The target is a peptidase A2 domain-containing protein from the TACK group, possibly a single domain of it: MRHVWVNARIGSVDLSRVIEVKALVDTGATLTVIPRSLANELGLVITGKSRVETGAGVIKVDRSRAWVEVEGRGEVVPVLVSDVIDKVLIGVTTLEVLELEVDPVTGRLRERTLLLY

The starting design is a 73-residue minibinder: HNPQEELDRSWRRMFRRFIARSYRSGRPEHVEELLQFMRDAANGDGEPTPEDRRQYQMFREEYEQFLREQQQQ

Backbone model:
Amino acid sequence: MRHVWVNARIGSVDLSRVIEVKALVDTGATLTVIPRSLANELGLVITGKSRVETGAGVIKVDRSRAWVEVEGRGEVVPVLVSDVIDKVLIGVTTLEVLELEVDPVTGRLRERTLLLY
Amino acid sequence: HNPQEELDRSWRRMFRRFIARSYRSGRPEHVEELLQFMRDAANGDGEPTPEDRRQYQMFREEYEQFLREQQQQ
């Protein structure tokens, strides 16, 4: 399976702090997941806790919100903060908001095809 | 000046955009997934906050309004 990596700008809600990282697109994840170290560096505010099922079992994560920008498209979105990952994982809700999808031929992000009416 | 109202408007706009785009792309199940995640956050035993409850309420309201608009077309 080919991994889809993108450059992403992750920031605080007010954009006072923004950091560019390489992020992994994970279409199996509902929400984008941020490593704890990055969340701390950005000063992200924790708004709650959740449990998430993974292939290795249920883990606990924190809930927050962050600016996520990919391919020049950005929005403040809900995110999860995890102690067990070392990369940003871009989830499906973020892709939908940004109107991006994985191109199955190239394995890269592309603009989503719109249904015209 | 009310920064909370500005933030709430920004969230409502994002939610409405997400809902509309998910339906337009033929993937309304993504809306239900996020709704369930936010419902669990607002009502679960993970120490829900007032912000969790506000975001769930805002998302529900935007989704209900979206569905009403779809029925009028």

The site spans target strand residues, including R63, R65 and E75 to P78, a helical patch from V92 to V97, and nearby loops. The binder meets it with helices 1 and 2 and the beginning of helix 3. All structures and binding effects described here are computed, and none is measured. Each variant introduces replacements into the parent sequence, meaning the best binder up to that point.

## Variant 1: S25→N + D52→L

With S25→N + D52→L, the binder is predicted to grip the target worse. In the parent sequence, S25 of helix 1 rests against target R112, and D52 of helix 3 forms a salt bridge with target R63. The variant cannot be placed reliably, perhaps because leucine cannot pair with arginine, although neither replacement is isolated. Neither is kept.

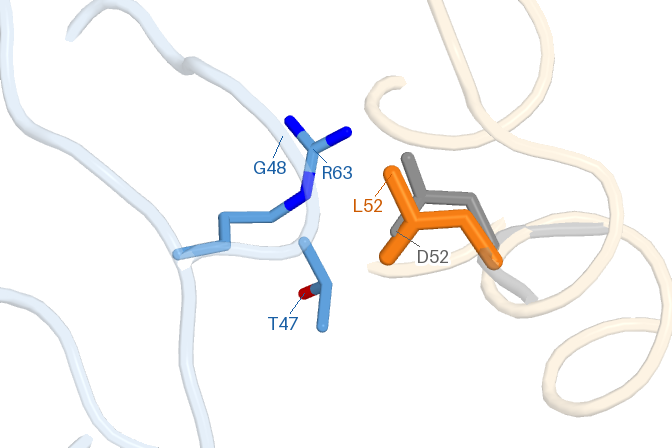
D52→L overlaid on the parent pose near target T47, G48 and R63, with the old side chain gray, the new one orange and target residues blue. Here and below, any dashes link polar atoms that lie close in one sampled model; the text goes by what most predictions agree on, which may be fewer bonds.

## Variant 2: R24→F + E51→K

The R24→F + E51→K pair compromises predicted affinity and is dropped. Binder R24 (helix 1) forms a salt bridge with target E99, and binder E51 (helix 3) with target R65. No dependable pose emerges, but phenylalanine removes one charge and lysine reverses the other, plausibly disrupting both pairings.

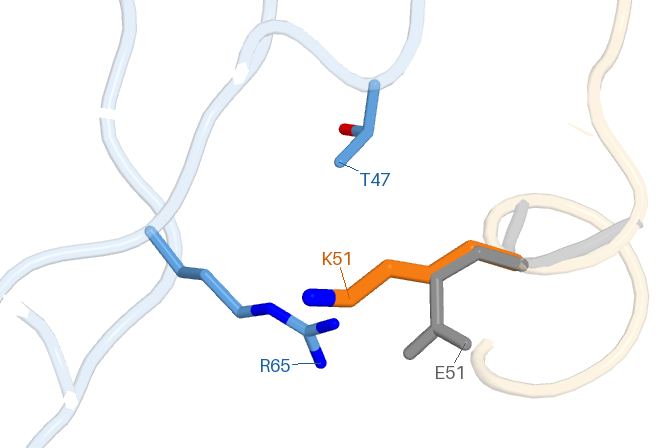
E51→K overlaid on the parent pose, with target T47 and R65.

## Variant 3: A41→W

The modelled grip of the A41→W variant loosens, so alanine stays. Binder A41, in helix 2, lies against target R63 and hydrogen-bonds to it through the backbone. The variant's placement is uncertain, but such a close approach probably leaves no room for an indole ring.

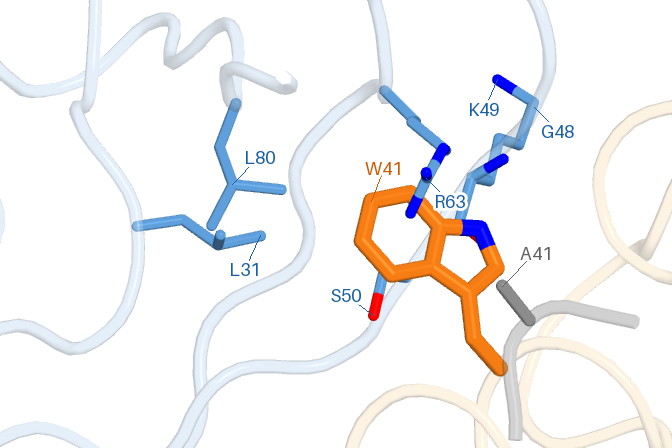
A41→W among target L31, S50, R63 and L80.

## Variant 4: R21→P + E47→F

Carrying R21→P + E47→F, the binder is impaired in predicted binding, and the parent sequence stands. Binder R21 pairs with target E99 and hydrogen-bonds to the backbone of target V97, whereas binder loop residue E47 only grazes target K49. The new contacts are unresolved. Proline could both remove the arginine's interactions and distort helix 1, though its effect is not isolated.

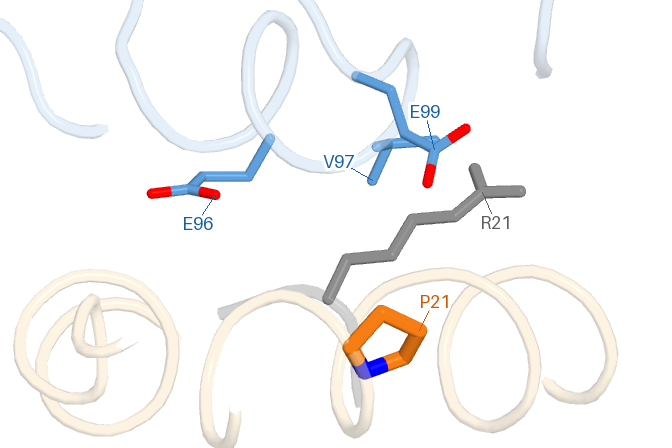
R21→P overlaid on the parent pose, with target E96, V97 and E99.

## Variant 5: S25→N + A41→K

S25→N + A41→K brings predicted binding down and is not retained. Binder S25 and A41 originally touch target R112 and R63, respectively, and the variant has no well-defined pose. Lysine would bring bulk and positive charge next to target R63, but the asparagine may also contribute.

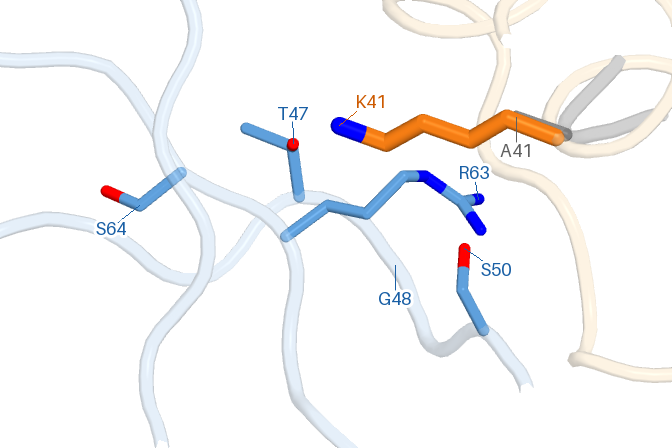
A41→K overlaid on the parent pose, near target T47, S50 and R63.

## Variant 6: M14→V + D52→T

With M14→V + D52→T, the binder is expected to hold the target less well, and both are discarded. Binder M14, in helix 1, reaches target E75 and V97. Valine is shorter, and threonine lacks the charge that binder D52 offers target R63. Either could matter, and no trustworthy pose distinguishes them.

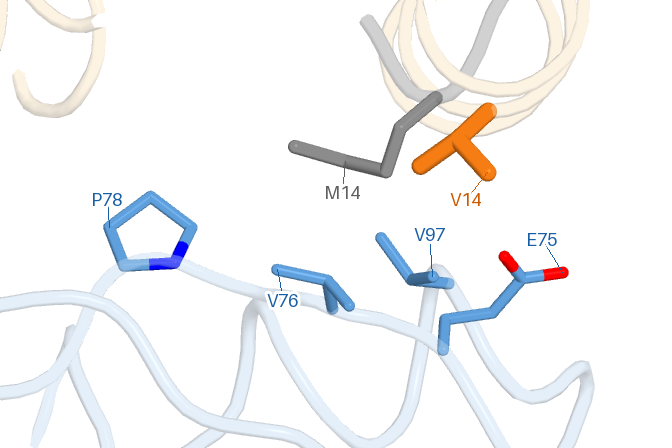
M14→V beside target E75, V76, P78 and V97.

## Variant 7: E51→W

The E51→W replacement weakens computed affinity, so glutamate remains. Binder E51 lies along target R65 and pairs with its charge, while the tryptophan's contacts cannot be assigned. The cost may come from the lost charge, the added bulk or both.

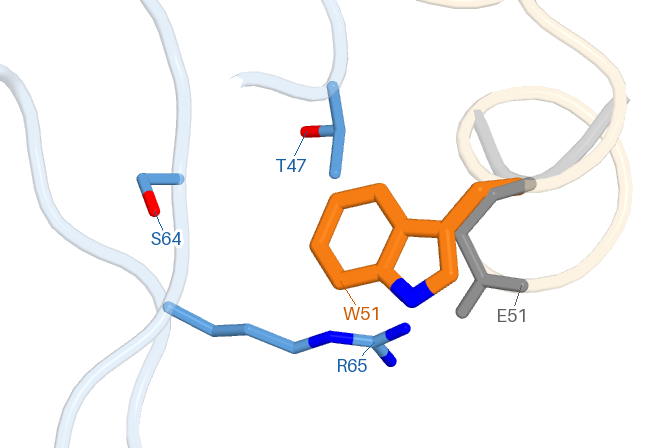
E51→W overlaid on the parent pose, with target T47, S64 and R65.

## Variant 8: L7→A + R21→H

The predicted grip of the L7→A + R21→H variant neither tightens nor loosens appreciably, leaving the parent sequence in place. In helix 1, alanine gives up a marginal contact with target R65. Histidine loses the arginine's bonds to target V97 and E99 but settles against target E96, E99 and R112. The salt bridge from binder position 21 thus appears replaceable.

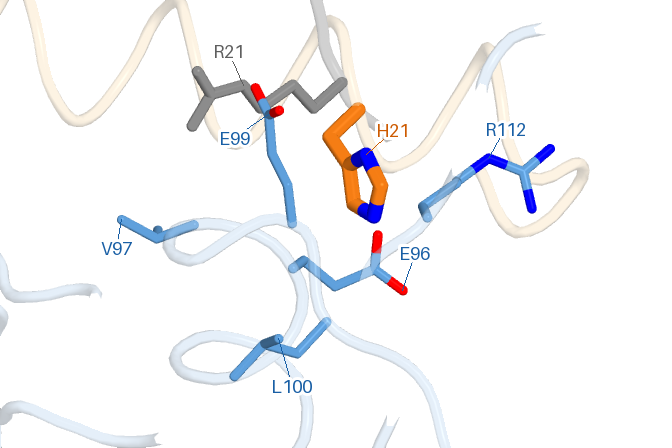
R21→H near target E96, V97, E99 and R112.

## Variant 9: D52→V

Carrying D52→V, the binder is predicted to bind less well than the parent sequence, which is retained. Valine cannot reproduce the salt bridge to target R63, and the complex is poorly defined. This single replacement supports a role for the aspartate, consistent with the leucine and threonine variants.

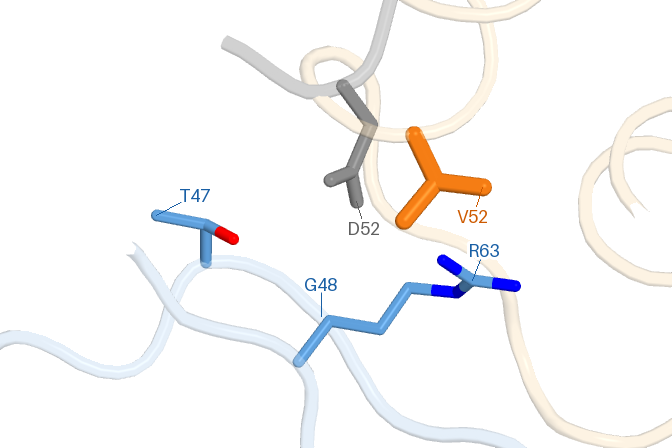
D52→V beside target T47, G48 and R63.

## Variant 10: R21→N

R21→N brings predicted binding up and enters the parent sequence. The arginine's salt bridge with target E99 and hydrogen bond to target V97 give way to contact with target E96 and a hydrogen bond to its backbone. A short, neutral amide may fit the end of this target helix better than a long, charged side chain.

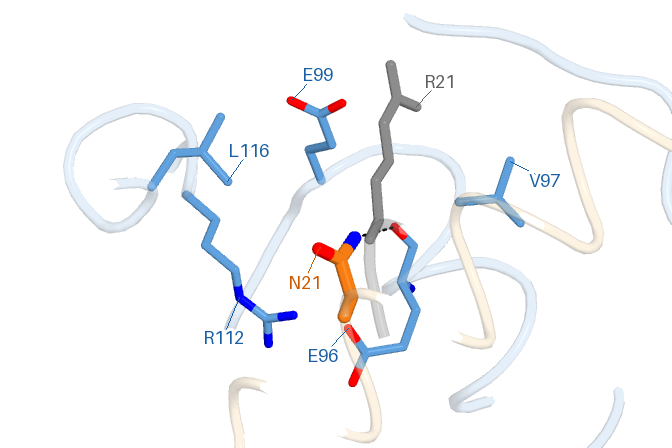
R21→N near target E96, V97, E99 and R112.

## Variant 11: M14→L + F18→S

With M14→L + F18→S, the binder is predicted to grip far worse, and neither is kept. In the parent's helix 1, M14 contacts target E75, P78 and V97, while F18 covers target T93 and E96. The variant cannot be positioned with confidence. Reshaping one side chain while making its neighbour small and polar probably erodes their shared nonpolar surface.

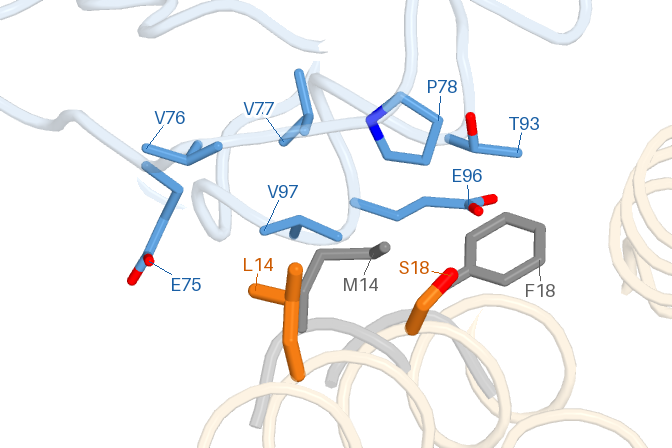
M14→L + F18→S facing target E75, P78, T93, E96 and V97.

## Variant 12: M14→R + F37→G

The M14→R + F37→G pair severely compromises predicted affinity and is set aside. Binder F37, in helix 2, nestles among target L31, S50, R63 and L80. Glycine removes that ring and may destabilize the helix, while arginine would put a charge near nonpolar target P78 and V97. No reliable pose is available, and the two effects cannot be separated.

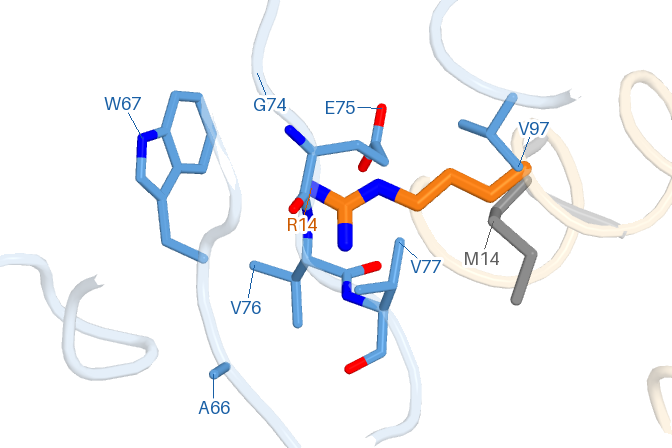
M14→R overlaid on the parent pose, near target W67, E75, V77 and V97.

## Variant 13: M14→V

The computed grip of the M14→V variant loosens, so methionine stays. Where methionine sits firmly against target E75, P78 and V97, valine merely brushes target E75, V76 and V97. The short, branched side chain seems unable to fill the space between the target's strand and helix.

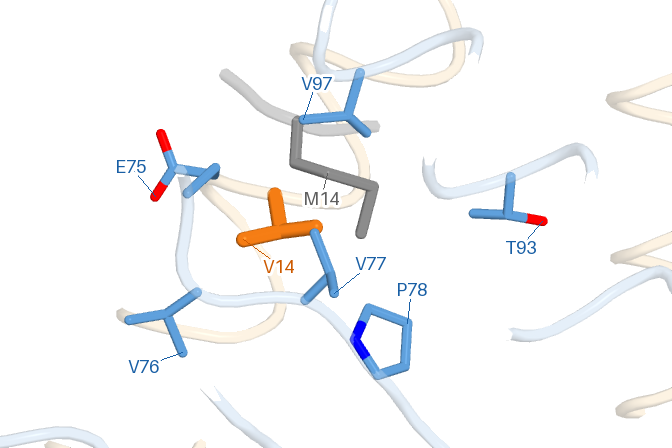
M14→V facing target E75, V76, P78 and V97.

## Variant 14: S22→Y + H30→M

Carrying S22→Y + H30→M, the binder is greatly impaired in modelled binding, and the pair is dropped. In the parent sequence, S22 (helix 1) lightly touches target E96, and H30 (helix 2) leans on target V92. The new arrangement is uncertain, leaving crowding by tyrosine and loss of the histidine contact as possible causes.

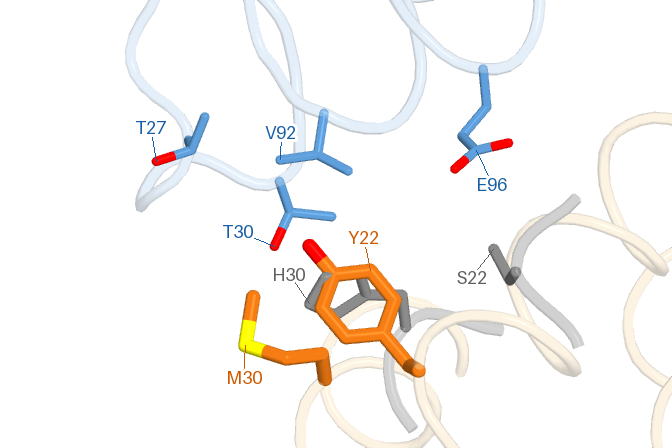
S22→Y + H30→M near target T27, T30, V92 and E96.

## Variant 15: F18→H

F18→H leaves predicted binding about level with the parent sequence and is not adopted. Histidine preserves the contacts with target T93 and E96 and adds target V97. A smaller, more polar ring apparently covers this patch about as well.

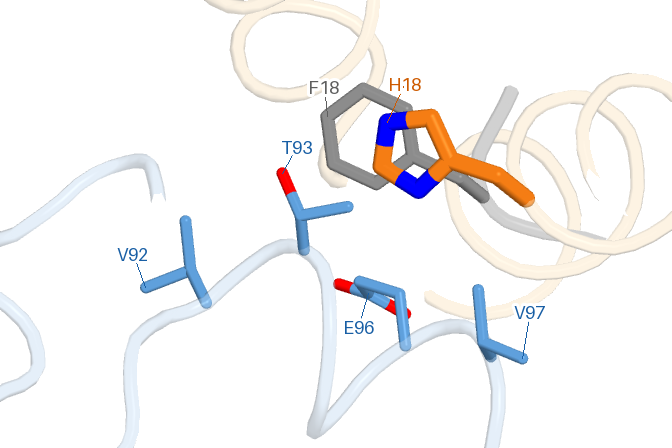
F18→H against target V92, T93, E96 and V97.

## Variant 16: F18→L + Q36→R

With F18→L + Q36→R, the binder is predicted to grip far better, and both join the parent sequence. Leucine keeps target T93 and E96 and also reaches V97. Elsewhere, binder W11 gains contact with target V76, binder M14 with target V77, and binder R17 hydrogen-bonds to the backbone of target G74. Leucine may let helix 1 seat more closely. Position 36, in helix 2, makes no consistent target contact before or after, but an indirect contribution cannot be excluded.

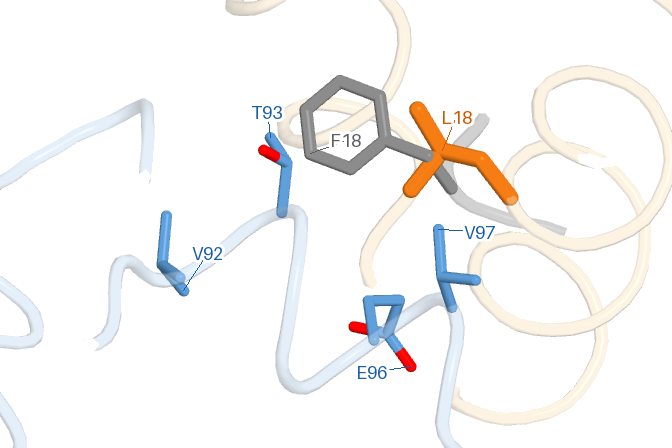
F18→L against target V92, T93, E96 and V97.

## Variant 17: S22→E

The S22→E replacement sharply reduces predicted affinity, so serine remains. In the current parent sequence, S22 lies directly against target E96. The variant has no credible pose, but a larger, negatively charged side chain would probably crowd and repel that glutamate.

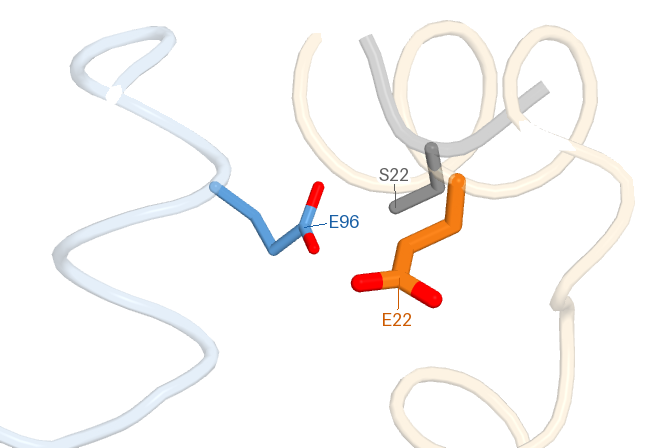
S22→E beside target E96.

## Variant 18: L7→E + E33→L

The modelled grip of the L7→E + E33→L variant tightens, and both are carried forward. Binder L7 touches target V13 and R65, whereas glutamate keeps the R65 contact and adds a salt bridge to it. In helix 2, position 33 trades a hydrogen bond to target T30 for glancing contacts with target T30, V92 and T93. Binder H30 gains contact with target E96, binder W11 loses target V76, and binder E51 loses its salt bridge to target R65. That arginine therefore changes partners, perhaps favorably, although neither replacement is tested alone.

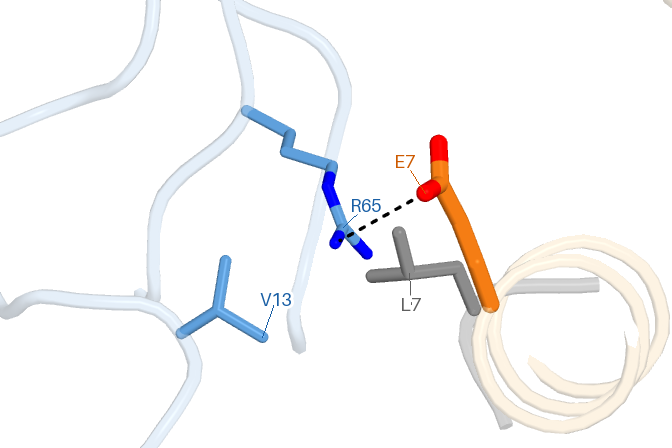
L7→E beside target V13 and R65.

## Variant 19: M14→L + R24→W

M14→L + R24→W brings predicted binding far down and is not retained. Leucine keeps target E75, V77 and V97 but loses P78. Tryptophan removes a like-charge approach to target R112 yet finds no stable contact. Binder W11 also loses target V77, binder R13 its salt bridge with target E75, and binder R17 its hydrogen bond to target G74. Helix 1 may be seated less well, through either replacement.

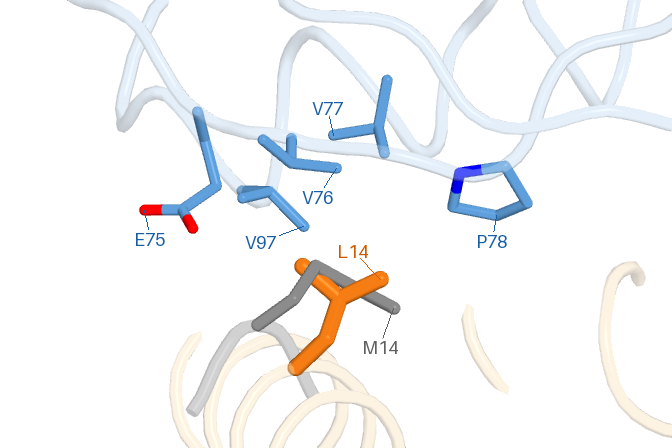
M14→L facing target E75, V77, P78 and V97.

## Final design and target preferences

The best design overall is variant 18, which carries L7→E + F18→L + R21→N + E33→L + Q36→R. It is predicted to bind far better than the start, with a confidently modelled interface.

Its sequence is: HNPQEEEDRSWRRMFRRLIANSYRSGRPEHVELLLRFMRDAANGDGEPTPEDRRQYQMFREEYEQFLREQQQQ

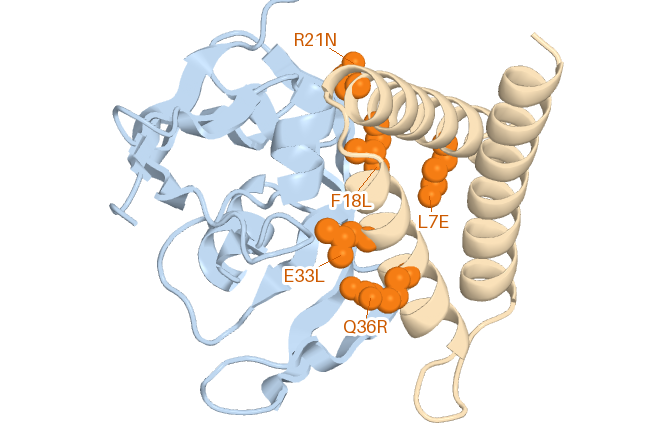
The final complex, with the target pale blue, the binder pale orange and side chains that differ from the start as orange spheres.

The predictions favor a nonpolar face on helix 1, with W11, M14 and L18 covering target V77, P78, T93 and V97, and F37 of helix 2 against target L31 and L80. Binder position 14 appears to need methionine's flexible reach, since every variant altering it fares worse, although only valine is tested alone. Position 18 accepts a ring, but the best designs carry leucine, introduced together with R36. The case for W11 rests on contacts alone, and that for F37 on contacts and one paired variant.

Around this core, the predictions favor acidic binder residues facing the target's arginines, notably D52 for target R63 and E7 or E51 for target R65. Binder R13 and R17 complement target E75, and a compact amide at position 21 hydrogen-bonds to the backbone of target E96 and V97. Binder positions 22 and 41 appear best kept small. The predictions argue against bulk at position 41, an acid at 22, shortening at 14 and loss of the charge at 52 and, from paired replacements only, against serine at 18, proline at 21 and glycine at 37.